The site on the endoribonuclease YbeY from Berkelbacteria bacterium mixes greasy and charged side chains across a helix, several strands and a long loop. A binder has to cover the nonpolar surface without stranding the polar groups beside it.

Target sequence: MSHVIELVEDVRSPVSHDVLAKHLRQILDANFHQFATVEVLMTTDAKIQELNRIHRAKDTVTDVLSFPTAIDSEQGLVVPELTKTVYLGTIVISIPQAKRQIGHFGQDLSAEVLGLAEHGLRHLLGHDHDEDGQWKE

Starting nanobody (VHH): QVQLQESGGGLVQPGGSLRLSCAASGSLLEYYSVGWYRQAPGKQRELVAAISLLGITAYADSVKGRFTISRDNAKNTVYLQMNSLKPEDTAVYYCTARTYSKGEEYWGQGTQVTVSS

Predicted complex (target, then binder):
Amino acid sequence: MSHVIELVEDVRSPVSHDVLAKHLRQILDANFHQFATVEVLMTTDAKIQELNRIHRAKDTVTDVLSFPTAIDSEQGLVVPELTKTVYLGTIVISIPQAKRQIGHFGQDLSAEVLGLAEHGLRHLLGHDHDEDGQWKE
Amino acid sequence: QVQLQESGGGLVQPGGSLRLSCAASGSLLEYYSVGWYRQAPGKQRELVAAISLLGITAYADSVKGRFTISRDNAKNTVYLQMNSLKPEDTAVYYCTARTYSKGEEYWGQGTQVTVSS
């Protein structure tokens, strides 16, 4: 049994599914007590901007968005095509924006995108950092 | 801004099938997490099926194996295929589209499903 990482590519991912899944599973193993499904979308500026507009009321490009599940765990919904995991949410990354900001999370595009995916996953887990970099509960 | 209209409800015998549709206008359902809720008389509303932003489907145990949620982005429509219907499936069924912005959870008007001999 393991966490499920689904990768959807509107834009070719600079990180292989295997590398992405291994990295995110390590974070999930340390921070989540059930087996989870997480979706990751590698996409364009236009799509992430529209999602940001619809879901955050901000009509601008951003690097990563996280969409937590709207389904609380007490309702017990299960994903029948996957290993009966809890759907945790969706992480959306703009590859063009990641390319423009290389150096923020990593030293090349692959490392930047992996860092964005980690950041998005930590947001799904309900942990944010404040402006001083401290972990929020 | 998204408007939701359910259809496909009706009267069906136990063991029968129905397909509910949730047609959207004003926005694209592919940008939302969509759920089907039901509410029987005298009972709390319950979520029975959901489809994630990218197409992961999930179900309540009470309908697992009998109900299938799907999305047709070209038609801007979400479906709930209901098979092997039981009298306890009798309820008003509601389609919902959710955002994470406050005040942007959208509901249809509901469609009645009645499973009776």
């Amino acid at each position: 049994m393991s966490h499920v990482i689904e990768l959807v590519e509107d834009v070719r991912s600079p990180v292989s599914h295997d590398v992405l899944a291994k990295h995110l599973r390590q974070i999930l193993d340390a921070n989540f007590h059930q087996f989870a499904t997480v979706e990751v979308l590698m996409t364009t500026d236009a799509k992430i901007q529209e999602l940001n507009r619809i879901h955050r009321a901000k009509d601008t490009v951003t690097d990563v968005l996280s969409f937590p599940t709207a389904i609380d765990s007490e309702q017990g919904l299960v994903v029948p095509e996957l290993t009966k995991t809890v759907y945790l949410g969706t992480i959306v990354i703009s590859i063009p924006q990641a390319k423009r900001q290389i150096g923020h999370f990593g030293q090349d595009l692959s490392a930047e995108v992996l860092g964005l995916a980690e950041h998005g996953l930590r947001h799904l887990l309900g942990h944010d950092h404040d402006e001083d970099g401290q972990w929020k509960e | 801004q998204v408007q939701l209209q359910e259809s496909g409800g009706g009267l069906v015998q136990p063991g029968g099938s129905l397909r509910l549709s949730c047609a959207a206008s004003g926005s694209l359902l592919e940008y939302y997490s969509v759920g089907w809720y039901r509410q029987a008389p005298g009972k709390q509303r319950e979520l029975v099926a959901a489809i994630s932003l990218l197409g992961i489907t999930a179900y309540a145990d009470s309908v697992k194996g009998r109900f299938t949620i799907s999305r047709d982005n070209a038609k801007n429509t979400v479906y709930l295929q209901m098979n092997s219907l039981k009298p306890e499936d009798t309820a008003v069924y509601y389609c919902t589209a959710r955002t994470y912005s406050k005040g942007e959870e959208y509901w249809g008007q509901g469609t009645q499903v009645t499973v009776s001999s």

Both chains are numbered sequentially, not by an antibody scheme. All structures and binding outcomes here were predicted by computer, not measured. Every change was made to the binder, in the best design at that point, called the baseline.

## A50V/L53K

In CDR2, A50 touched target I71, and L53 lay against target L51 and F67. The predicted loss was large, and no reliable pose emerged. A charged lysine may have suited those nonpolar partners poorly, or valine may have crowded I71.

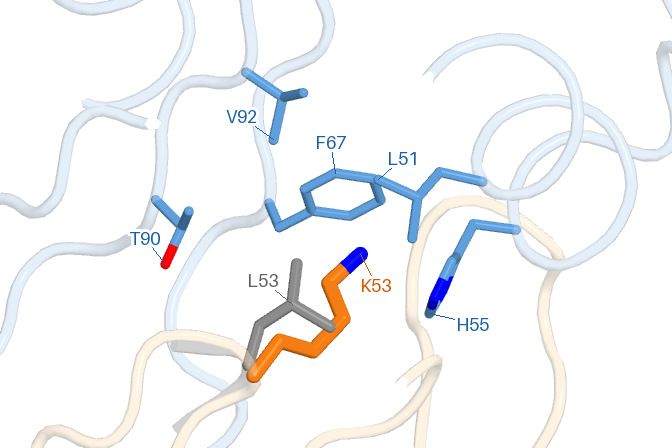
L53K placed on the baseline's pose near target L51 and F67, with the old side chain gray, the new one orange and target residues blue. Throughout, dashed lines are the polar contacts of just the one model drawn; the text follows the consensus of the predictions, so the two can differ.

## R98E/S101M

In CDR3, R98 hydrogen-bonded to the backbone of target A70, and S101 to that of target H55 and R56. The modelled interface improved, making this the baseline. E98 kept the A70 bond and added target T69, while M101 found no steady partner. The serine's bonds seemed dispensable, but the contacts did not clearly explain the gain.

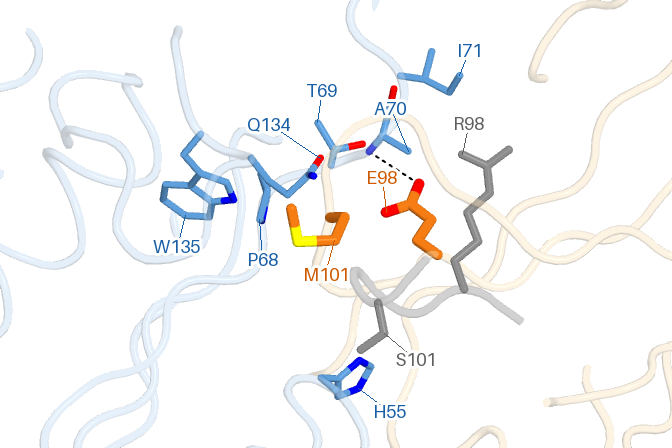
R98E/S101M near target H55, T69 and A70.

## Y31I/T99S

Y31 in CDR1 covered the target helix at K47, E50, L51 and I54, its backbone bonding to H55, which binder T99 only grazed. These changes were predicted to impair binding severely, leaving the pose uncertain. Isoleucine may have been unable to span the helix as a ring did, though T99S was not tested separately.

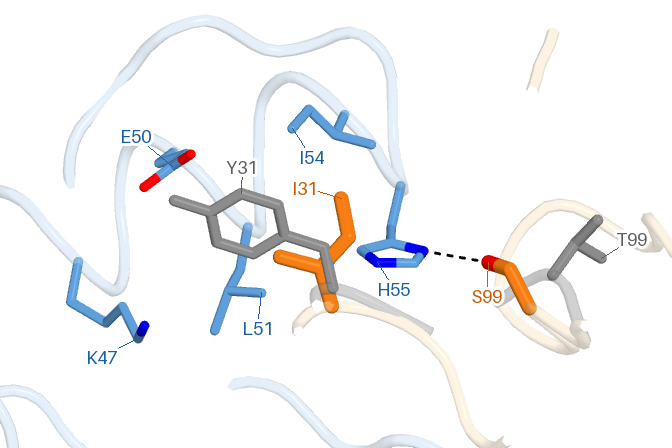
Y31I/T99S near target L51, I54 and H55.

## Y31F/S33P

Y31 still lay along the helix, and nearby S33 brushed target Y87. The result was a predicted gain, and both changes were carried forward. F31 kept all the tyrosine's contacts, and P33 lightly touched target H55. The pose shifted: binder E30 formed a salt bridge with target K47, and binder I56 and K64 reached target Y87 and V78, while E98 left T69 and A70. Proline may have stiffened CDR1 in a useful shape.

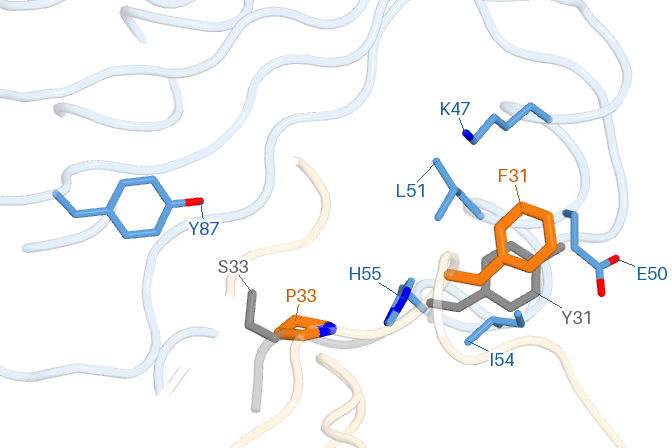
Y31F/S33P near target K47, I54, H55 and Y87.

## F31Y/I56S

F31 covered the helix, and I56 in CDR2 rested against target E39, V79 and Y87. The predicted effect was negative, and the baseline stayed. Y31 made the same contacts as F31, whereas S56 hydrogen-bonded to E39 but lost V79 and Y87. The added bonds probably did not repay the lost nonpolar contact.

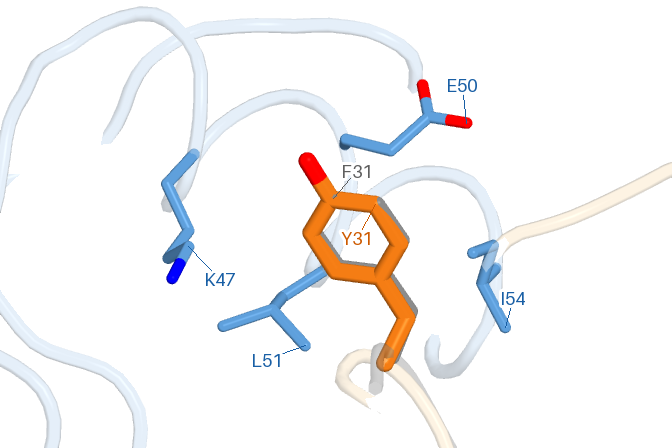
F31Y beside target K47, E50, L51 and I54.

## L53H/L54G

L53 touched target F67, and L54 spread over target V8, E39, L41 and T90. The modelled interface deteriorated sharply. H53 met target L51 instead, and G54 made only a backbone bond to E39. Removing the side chain at 54 likely uncovered the nonpolar face of the strands, and the more polar histidine may have added to the cost.

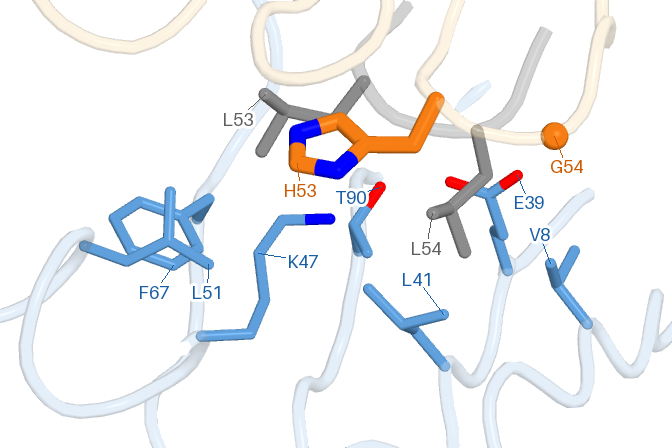
L53H/L54G near target V8, E39, L41 and F67.

## Y32R/E98Q

Y32 leaned on target I54, and E98 skimmed target H55. A large predicted loss followed. R32 moved to H55 and Q98 bonded to the backbone of target A70, but the pose shifted, separating binder E30 and F31 from target K47 and binder I56 from target Y87. Those lost contacts plausibly outweighed the new bond.

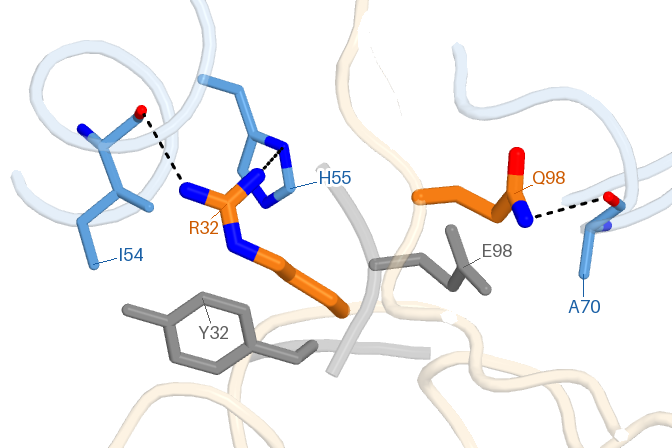
Y32R/E98Q near target I54, H55 and A70.

## Y32E/P33L/L54D/Y59R

Y32 met target I54, P33 grazed H55, and L54 covered the strands. Y59 in CDR2 touched target P80 and paired its backbone with that of V78. The predicted effect was strongly negative, with no trustworthy pose. Aspartate at 54 would have faced nonpolar residues and the like charge of target E39, a plausible culprit among the four changes.

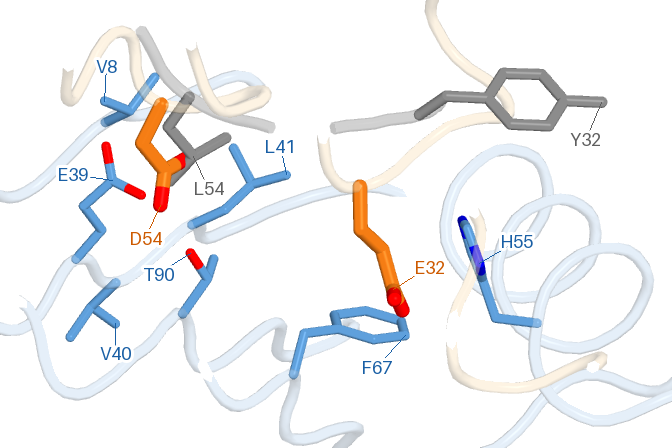
L54D and Y32E placed on the baseline's pose near target E39, L41 and H55.

## S52A/L54V/I56V/E104L

S52 hydrogen-bonded to target E39 and touched Y87. L54 and I56 flanked E39, while E104 in CDR3 had no steady partner. Together the changes were predicted to improve binding, and all entered the baseline.

A52 kept Y87 but lost the hydrogen bond, V54 gave up only T90, and V56 retained the isoleucine's partners. The backbones of binder G55 and V56 now bonded to E39, and binder L53 regained target L51. L104 remained without lasting contact. Smaller nonpolar side chains may have let CDR2 settle closer, though no single change could be credited.

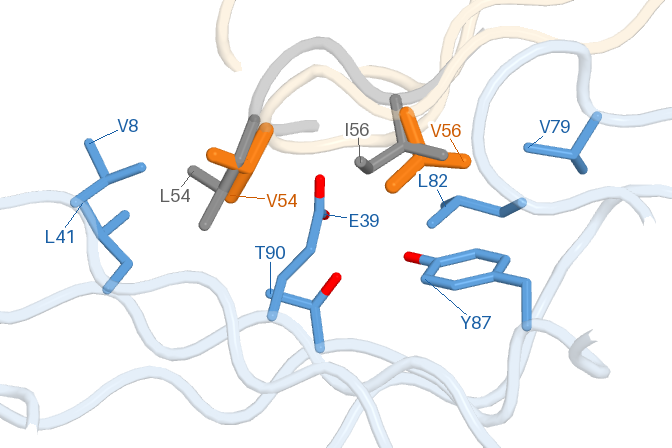
L54V and I56V near target V8, E39, L41, V79 and Y87.

## P33I/L53I

By now P33 rested on target A70, and L53 on target L51 and F67. The variant brought a heavy predicted loss and could not be placed with confidence. Both changes preserved nonpolar character, so shape may have mattered: isoleucine branches close to the backbone and lacks proline's constraining ring.

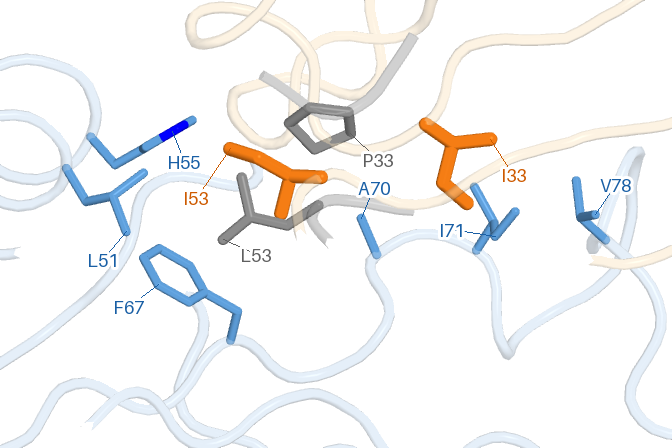
P33I/L53I near target L51, F67 and A70.

## E30W/F31H/A52F/Y100W

E30 paired with target K47, F31 covered the helix, and A52 touched target Y87. Y100 in CDR3 contacted target H55, F67, P68 and A70, with hydrogen bonds to H55 and the P68 backbone. The modelled interface deteriorated. W30 touched K47 without a salt bridge, H31 no longer reached it, and W100 lost A70 and the P68 bond. F52 added target L77, but the extra bulk apparently did not compensate.

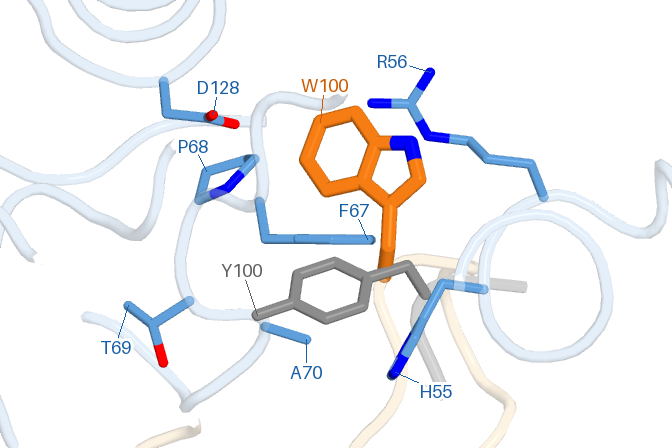
Y100W near target H55, F67, P68 and A70.

## Y59R/E98K

Y59 held the target loop at V78 and P80, and E98 had only slight contact with target H55. Predicted binding was essentially unchanged, so the baseline was kept. R59 retained P80 without the backbone bond to V78, and K98 reached target I71. Both positions seemed tolerant, unless their effects cancelled.

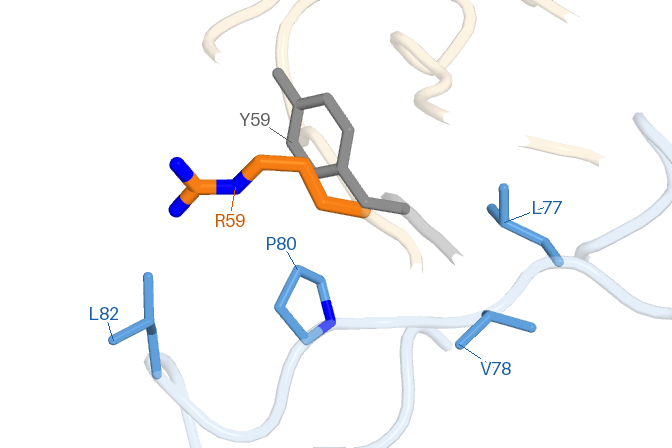
Y59R near target V78 and P80.

## F31W/P33S

F31 lay across the target helix, and P33 against target A70. The predicted effect was markedly negative. W31 kept the same partners, S33 touched target I71 instead, and binder V54 gained target T90. These contacts did not account for the loss, which may have reflected an oversized ring or a looser CDR1.

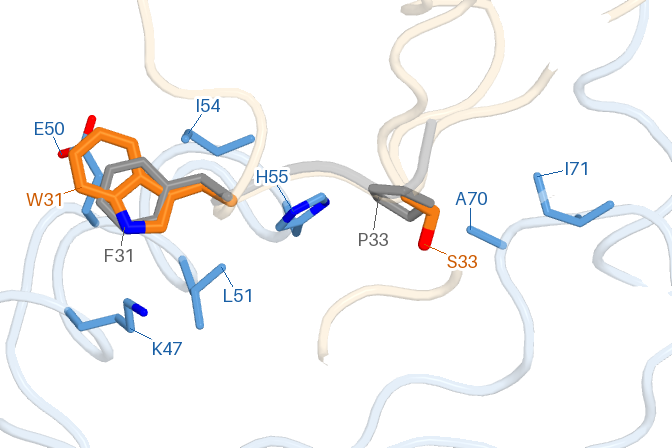
F31W/P33S near target L51, I54, A70 and I71.

## P33G/M101F

P33 contacted target A70, and M101 had settled against target H55 and A57. Here the changes were predicted to impair binding greatly. G33 had no steady partner, F101 kept only H55, and binder Y100 lost its bond to target P68. Glycine may have loosened CDR1, or the rigid phenyl ring may have disturbed CDR3.

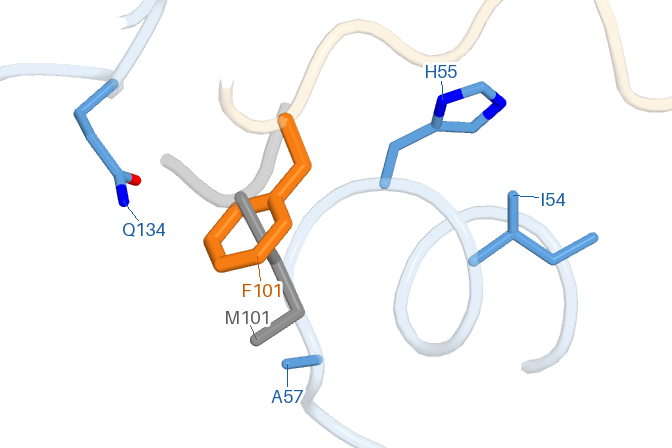
M101F near target H55 and A57.

## F31A/T57A/Y59H/Y100R

F31 covered the helix, T57 brushed target V78 to P80, Y59 held that same loop, and Y100 bridged target H55, F67, P68 and A70. The predicted loss was severe, and no dependable pose was found. Removing the two broadly contacting rings at 31 and 100 was the likeliest cause.

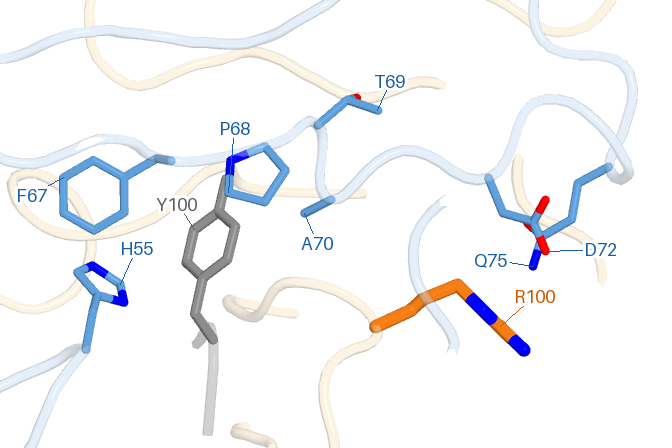
Y100R placed on the baseline's pose near target H55, F67, P68 and A70.

## What the predictions favored

The best design carried Y31F/S33P/S52A/L54V/I56V/R98E/S101M/E104L. Its interface was confidently modelled, with a large predicted gain over the start.

Final nanobody: QVQLQESGGGLVQPGGSLRLSCAASGSLLEFYPVGWYRQAPGKQRELVAAIALVGVTAYADSVKGRFTISRDNAKNTVYLQMNSLKPEDTAVYYCTAETYMKGLEYWGQGTQVTVSS

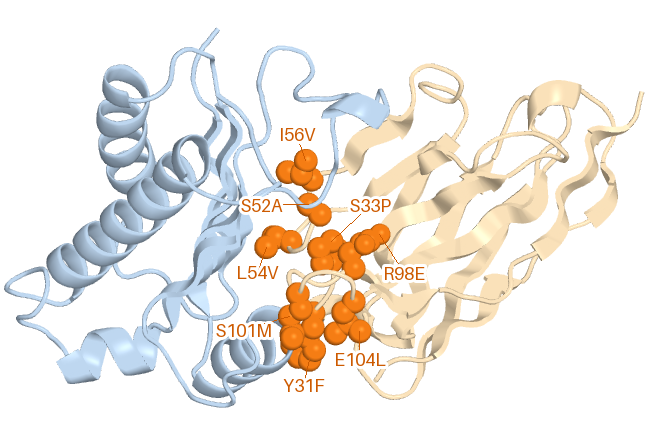
The final complex, with the target pale blue, the binder pale orange and side chains that differ from the start as orange spheres.

Because changes always came in groups, each preference is an inference. On the target helix, the predictions favored a six-membered aromatic ring at binder 31, with E30 pairing with target K47 and Y32 against target I54. Proline suited position 33, where every later replacement accompanied a large predicted loss.

Over the strands, they favored leucine at binder 53 and compact nonpolar residues at 52, 54 and 56, leaving the backbone to hydrogen-bond with target E39. In CDR3, Y100 linked target H55 to F67, P68 and A70, with M101 alongside. Binder positions 59 and 98 appeared more permissive.

The predictions argued against charged or polar side chains at binder 32, 53, 54 and 56, glycine at 33 or 54, and removing or enlarging the rings at 31 and 100.